# Fitting a minibinder to ribosomal protein eL18

The target surface in this study was a largely helical patch, rich in arginine and lysine, with an exposed tryptophan in the middle and proline-containing loops at the edges. It belongs to the large ribosomal subunit protein eL18 from Candidatus Lokiarchaeota.

Target sequence: MTHPTGPSNVYIRKLARTLWKTKRPIWRDVSKRLMAPQKNRVEVNLAKLERLTQQGETIVVPGKILANGTLEKSLTIACKAISKSAREKIAASKSKLITIEELLEKNPTGTGVRIII

Starting binder, 85 residues: HEIDLSKENFSPEEQRELNARFLLYILEVSQELLKMARPAMRRILRRLMRRVRRLYRSGRATEEDVDRMMDELFDLADEVLEAQQ

Backbone model:
Amino acid sequence: MTHPTGPSNVYIRKLARTLWKTKRPIWRDVSKRLMAPQKNRVEVNLAKLERLTQQGETIVVPGKILANGTLEKSLTIACKAISKSAREKIAASKSKLITIEELLEKNPTGTGVRIII
Amino acid sequence: HEIDLSKENFSPEEQRELNARFLLYILEVSQELLKMARPAMRRILRRLMRRVRRLYRSGRATEEDVDRMMDELFDLADEVLEAQQ
């Protein structure tokens, strides 16, 4: 099964539609990336998150977070998917991992949220 | 020119650029769906793609135009992808 996190997953399509219906460009871009073809799907290592972010930021990765590197910053992180090792590293860090649905609920307008890809 | 997607307000020029980007996205997803669709559904997808290309080339697609095309795409995606199960 190559698509528990891809568009063939009805849950992903429902999330993508929900994000689209917000009419907010940031959530529409997340929706777009959740529906992306396999070859264009996002994978981001912790090292990239550490390099590209500022302390205290809220970010969304519309793809999979991978475990390479370390994360010293205090971030709020939402993602589509995450490796077991990356989840464990974030749990031991100053950062908080939440779902994209939880972030959408807390910040429906998406103001101040950054997409990391 | 990079657009900050998280800001509260967008200029008309920025909104026009975003609409164009989303029309191209609809075409990309439609092309992937074509690979999996049965003949009847392929005809419907091609009709959607033609309308989307026309809107894109016009340079004048509104947010309402994009919303309509995307709603159709989501419905078609559900039908095509559920038929694969």

The binder's third helix lay along target R13, R17 and W20, its first helix reached target K32 and P37, and its opening loop ran beside target R24, P25 and I26. Each trial changed the best design so far, called the template. All structures and binding outcomes here were computed, not measured.

## Trial 1: S6V and E82Y

With S6V and E82Y, predicted affinity fell sharply. Binder S6 had rested against target T111 and G112, whereas valine only grazed V113, and the loop lost its backbone hydrogen bonds to target R24 and I26. Tyrosine gave up the salt bridge to target R13. Either change could have been responsible.

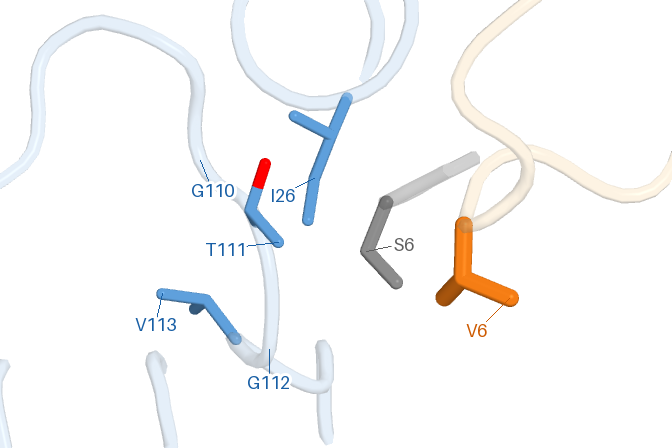
S6V near target T111, G112 and V113, with the old side chain gray, the new one orange and target residues blue. In every panel, a dashed line is a polar contact in that particular model; the description keeps to bonds found in a majority of the models.

## Trial 2: F22Q, E28F and M70T

Together, F22Q, E28F and M70T were predicted to be harmless. Binder positions 22 and 70 still touched target W20, and position 28 still met P37, although their contacts with target R28 and N40 disappeared. These positions seemed tolerant, but without a gain the template stayed.

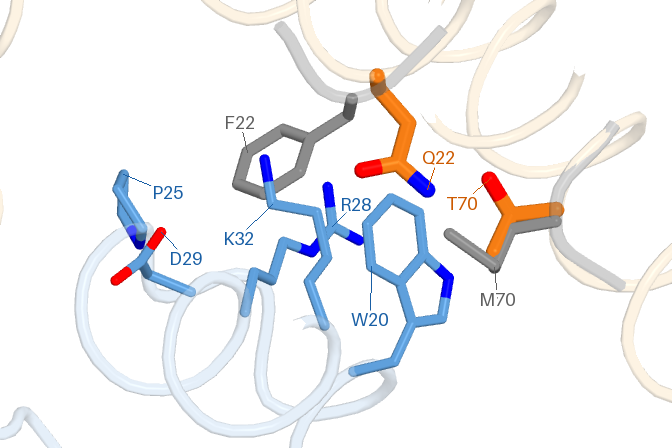
F22Q and M70T around target W20 and R28.

## Trial 3: K7G, F22Y and D71E

K7G, F22Y and D71E left predicted affinity about level and were not kept. Tyrosine preserved the ring's contacts with target W20 and R28, and glutamate added a salt bridge to target R17. The loop's hydrogen bonds to target R24 vanished, so they were either dispensable or compensated for.

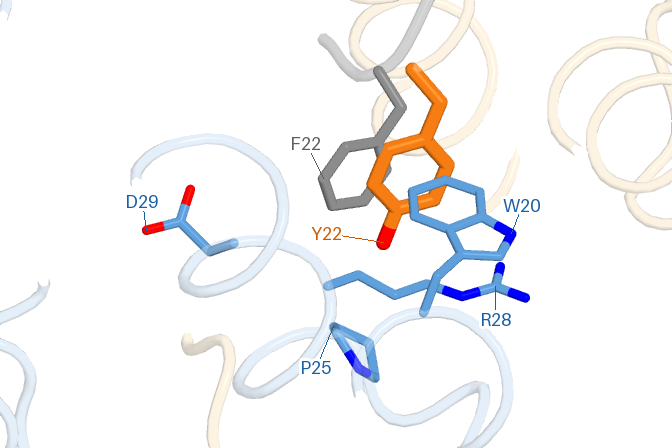
F22Y beside target W20, P25, R28 and D29.

## Trial 4: L5F and L81N

The modelled interaction got much weaker with L5F and L81N. Phenylalanine kept leucine's neighbours, target P25, I26 and D29, but lost the backbone hydrogen bond to I26, perhaps because its bulk shifted the loop. The polar asparagine retained only target R13, letting go of P7 and S8.

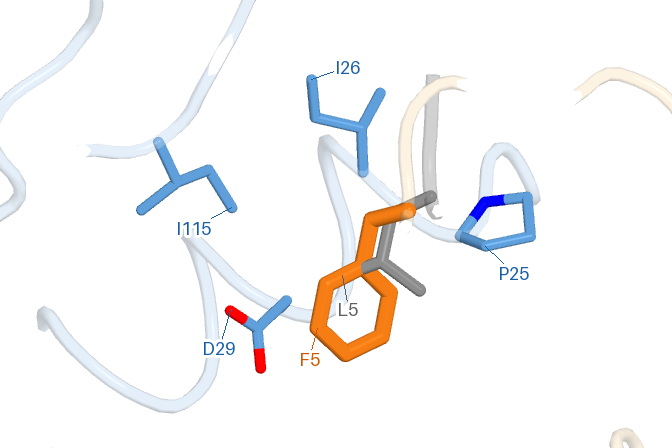
L5F against target P25, I26 and D29.

## Trial 5: K7I and A77D

The design carrying K7I and A77D was predicted to bind far worse. Isoleucine kept the backbone bond to target R24, and aspartate formed salt bridges to target R13 and R17 where alanine had hardly made contact. However, binder E63 lost target R28 and binder F74 lost target A16, suggesting that the new pairing came at the expense of the helix's fit.

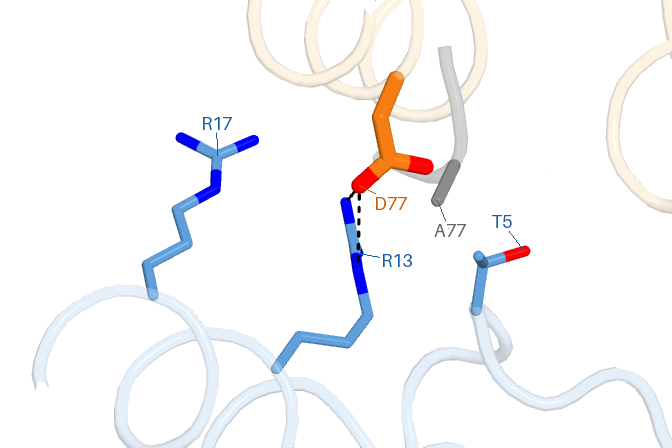
A77D near target R13 and R17.

## Trial 6: F10V, D67Y and D75Y

F10V, D67Y and D75Y were predicted to be very harmful as a set. Valine still met target P25, but the tyrosines removed salt bridges to target K23, R28 and R17. Binder Y67 leaned on target W20 and hydrogen-bonded to K21, apparently a poor exchange for negative charge on such a basic surface.

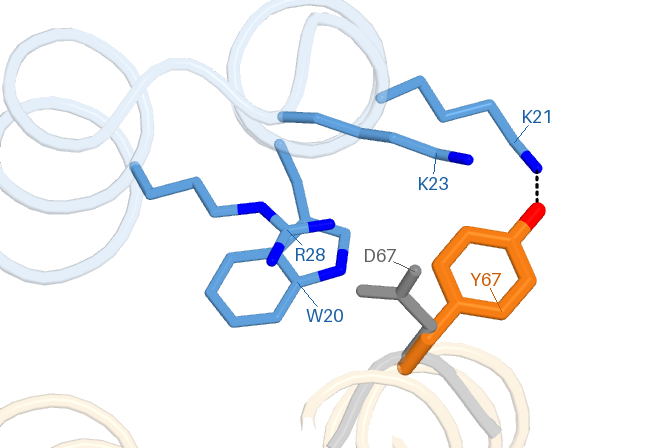
D67Y among target W20, K21, K23 and R28.

## Trial 7: V29I and D71M

Predicted affinity rose with V29I and D71M, and both entered the template. Isoleucine, like valine, only brushed target M35. Methionine settled against target K21, which aspartate had scarcely reached, while binder D67 traded its bridge to target K23 for a hydrogen bond to W20. Lysine's long hydrocarbon stem can suit a nonpolar partner, though neither change was tested alone.

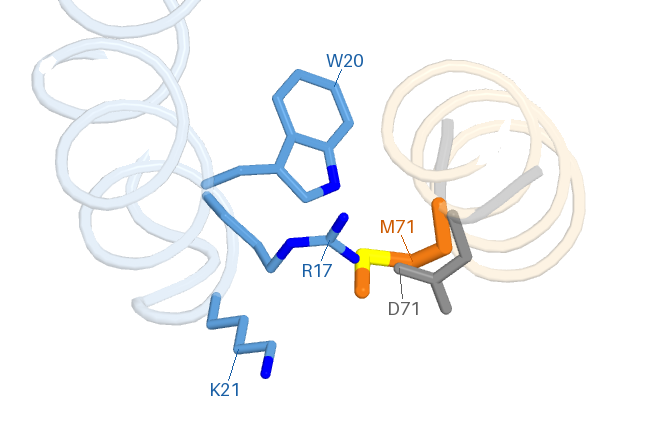
D71M next to target R17, W20 and K21.

## Trial 8: L5F, E63K and E82K

Combining L5F, E63K and E82K gave a design far inferior by the score. Phenylalanine again came with loss of the backbone bond to target I26. The lysines removed salt bridges to target R28 and R13 and brought positive charge toward an already positive surface.

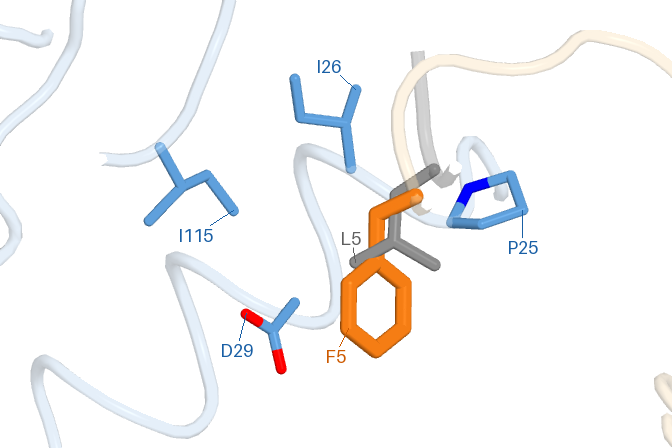
L5F with target P25, I26, D29 and I115.

## Trial 9: L18W, D75E and A77Y

After L18W, D75E and A77Y, the modelled interaction got much weaker. Position 18 moved from target P25 to D29, and the loop's bond to target I26 broke. Glutamate failed to keep aspartate's bridge to target R17 despite having the same charge. Tyrosine gained packing against target R13 and M35, but that did not rescue the design.

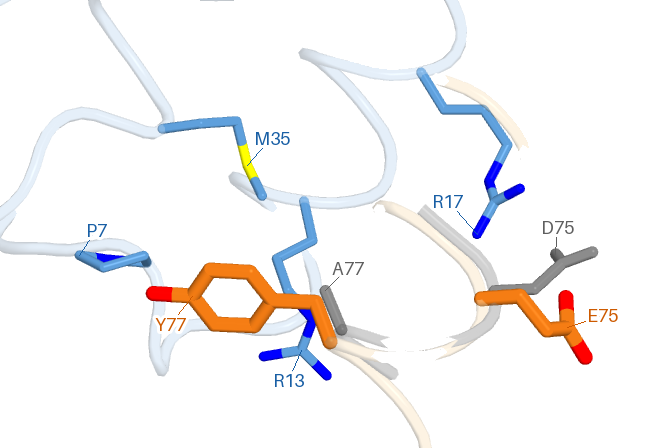
A77Y and D75E near target R13, R17 and M35.

## Trial 10: E63P and A77L

Predicted affinity fell with E63P and A77L. Proline could not replace the salt bridge to target R28, while leucine made fuller contact with target R13 than alanine had. Distant hydrogen bonds to target I26 and N40 also went, hinting that the whole binder had shifted.

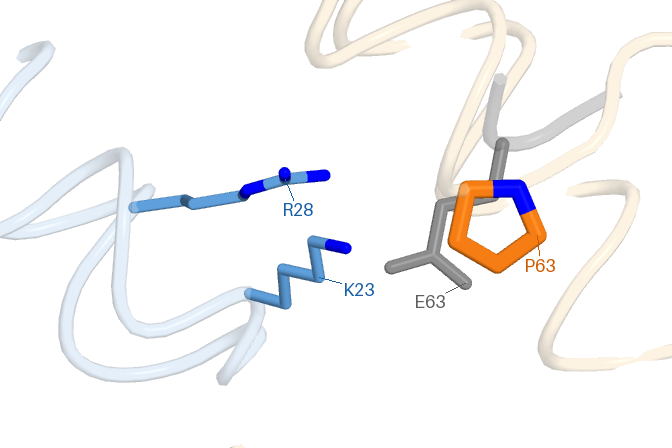
E63P beside target K23 and R28.

## Trial 11: Y25E and D78W

The pair Y25E and D78W was predicted to be strongly harmful. Position 25 stayed against target K32 and gained a salt bridge to it, but its new charge sat close to the like-charged target D29. Tryptophan covered target V10 and R13 at the cost of aspartate's bridges to R13 and R17. Both repulsion and lost pairing were plausible causes.

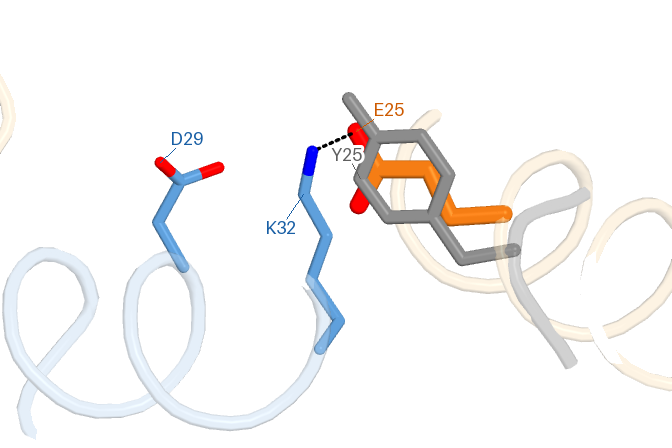
Y25E near target D29 and K32.

## Trial 12: V66I and F74G

With V66I and F74G, the binder was predicted to bind much worse. Its F74 ring had nestled among target A16, R17, W20 and M35, and glycine, having no side chain, probably left that space empty. Isoleucine also lost valine's contact with target W20, so both changes withdrew packing from the tryptophan.

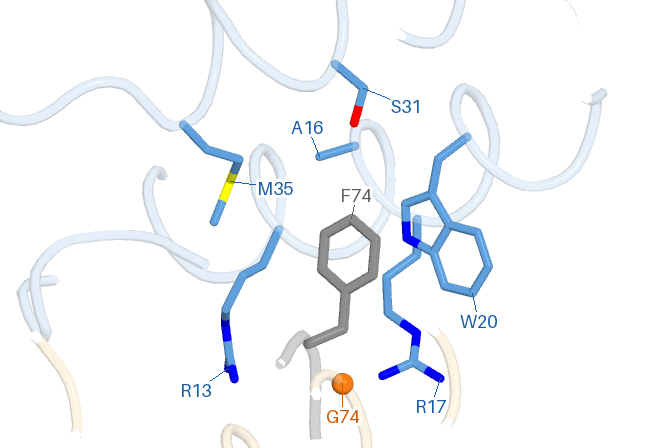
F74G amid target A16, R17, W20 and M35.

## Trial 13: F22M and F74Y

F22M and F74Y made predicted affinity fall steeply. Methionine kept target W20 and R28 but lost D29. Tyrosine hydrogen-bonded to target S31 and the A16 backbone, yet lost M35. Since position 22 had tolerated other side chains, the likelier problem was the extra hydroxyl in a snug, largely nonpolar site.

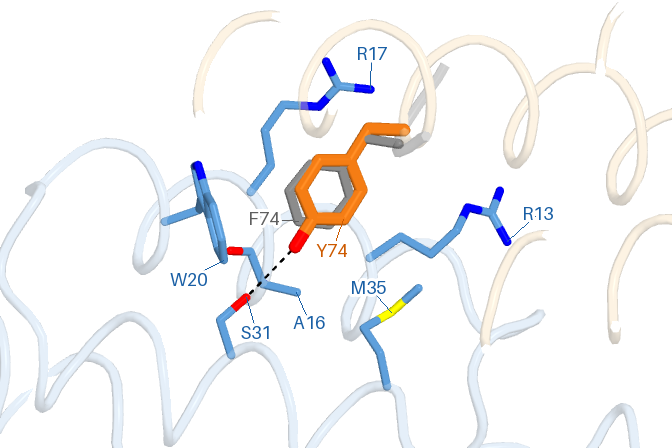
F74Y with target A16, W20, S31 and M35.

## Trial 14: Y25S, L81Y and E82D

The modelled interaction got stronger with Y25S, L81Y and E82D, and all three joined the template. Serine still touched target K32, and tyrosine covered target P7, S8 and R13 as leucine had. Aspartate lost the bridge to target R13, which was evidently not essential. Elsewhere, binder F22, E28 and E63 gained target K32, P37 and K23, respectively. An aromatic ring may suit proline and arginine neighbours, but no single change could be credited.

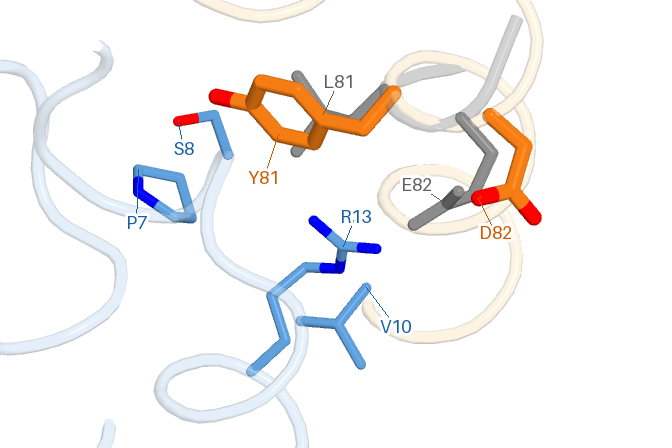
L81Y and E82D beside target P7, S8 and R13.

## Trial 15: V66E and D78Y

V66E with D78Y was far inferior to the new template by the score. Glutamate kept valine's contact with target W20 and added a bridge to R28. Tyrosine lay against target R13 and hydrogen-bonded to the K14 backbone, but the bridges to R13 and R17 were gone. That echoed trial 11 and suggested that binder D78's charge mattered.

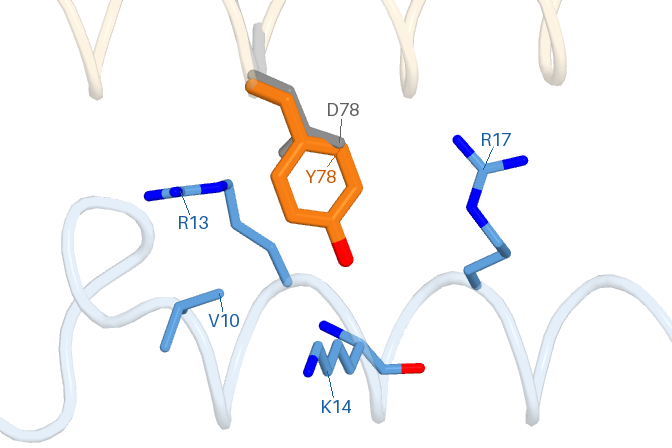
D78Y among target R13, K14 and R17.

## Trial 16: L5E and R68N

Predicted affinity hardly moved with L5E and R68N, so the template stood. Glutamate preserved leucine's packing and the backbone bond to target I26, despite lying near the acidic target D29. Binder position 68 made no lasting contact before or after. At position 5, backbone placement seemed to matter more than a greasy side chain.

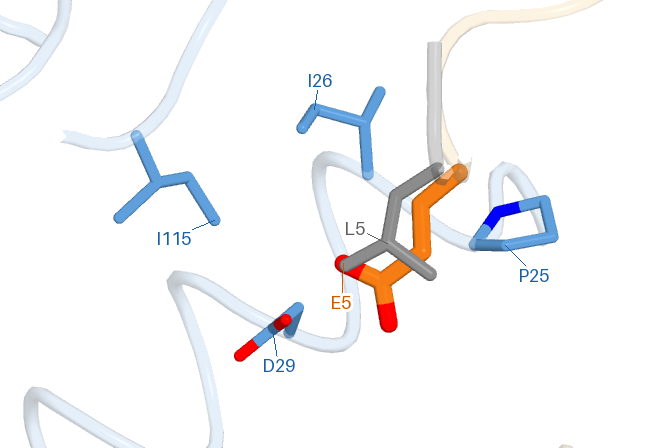
L5E against target P25, I26 and D29.

## Trial 17: S6H and F74D

S6H and F74D together were predicted to be very harmful. The binder could not be placed reliably, so no new contacts could explain the result. Serine had touched target T111 and G112, and phenylalanine had occupied the site beside target W20, where burying a charge would probably be costly.

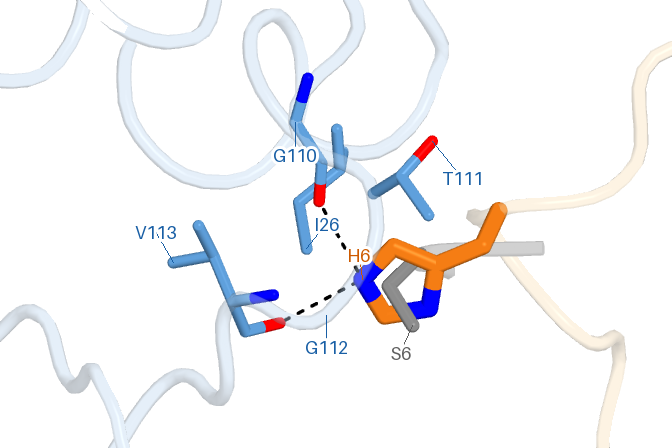
S6H near target T111, G112 and V113.

## The final design

The best design came from trial 14 and carried Y25S, V29I, D71M, L81Y and E82D. It was predicted to bind far better than the starting binder, with a confidently modelled interface.

Final sequence: HEIDLSKENFSPEEQRELNARFLLSILEISQELLKMARPAMRRILRRLMRRVRRLYRSGRATEEDVDRMMMELFDLADEVYDAQQ

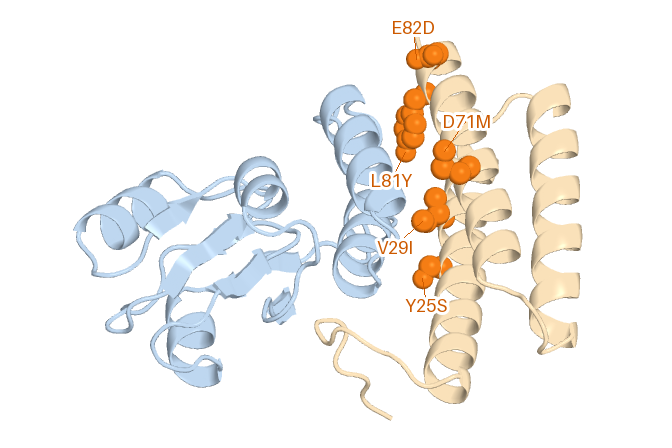
The final complex, with the target pale blue, the binder pale orange and side chains that differ from the start as orange spheres.

## What this target wants from a binder

The predictions favor a nonpolar centre flanked by acids, although every trial combined changes, so individual roles remain inferences. At the centre, binder F74 fits among target A16, R17, W20 and M35, with binder F22, V66 and M70 also surrounding the tryptophan. Designs with glycine, aspartate or even tyrosine at 74 all fared much worse.

Around that centre, the predictions favor binder E63 and D67 facing target R28, D75 facing target R17, and D78 bridging target R13 and R17. In the opening loop, they favor keeping S6 and the backbone bond from position 5 to target I26, which leucine and glutamate allowed. They also favor binder I29 with M71, and S25 with Y81 and D82, as groups.

The changes to avoid, by the same predictions, are aromatic or basic replacements for the key acids, phenylalanine at 5, and larger side chains in place of binder A77. New salt bridges and hydrogen bonds often appeared in designs predicted to bind worse, so any added contact should be weighed against what it displaces.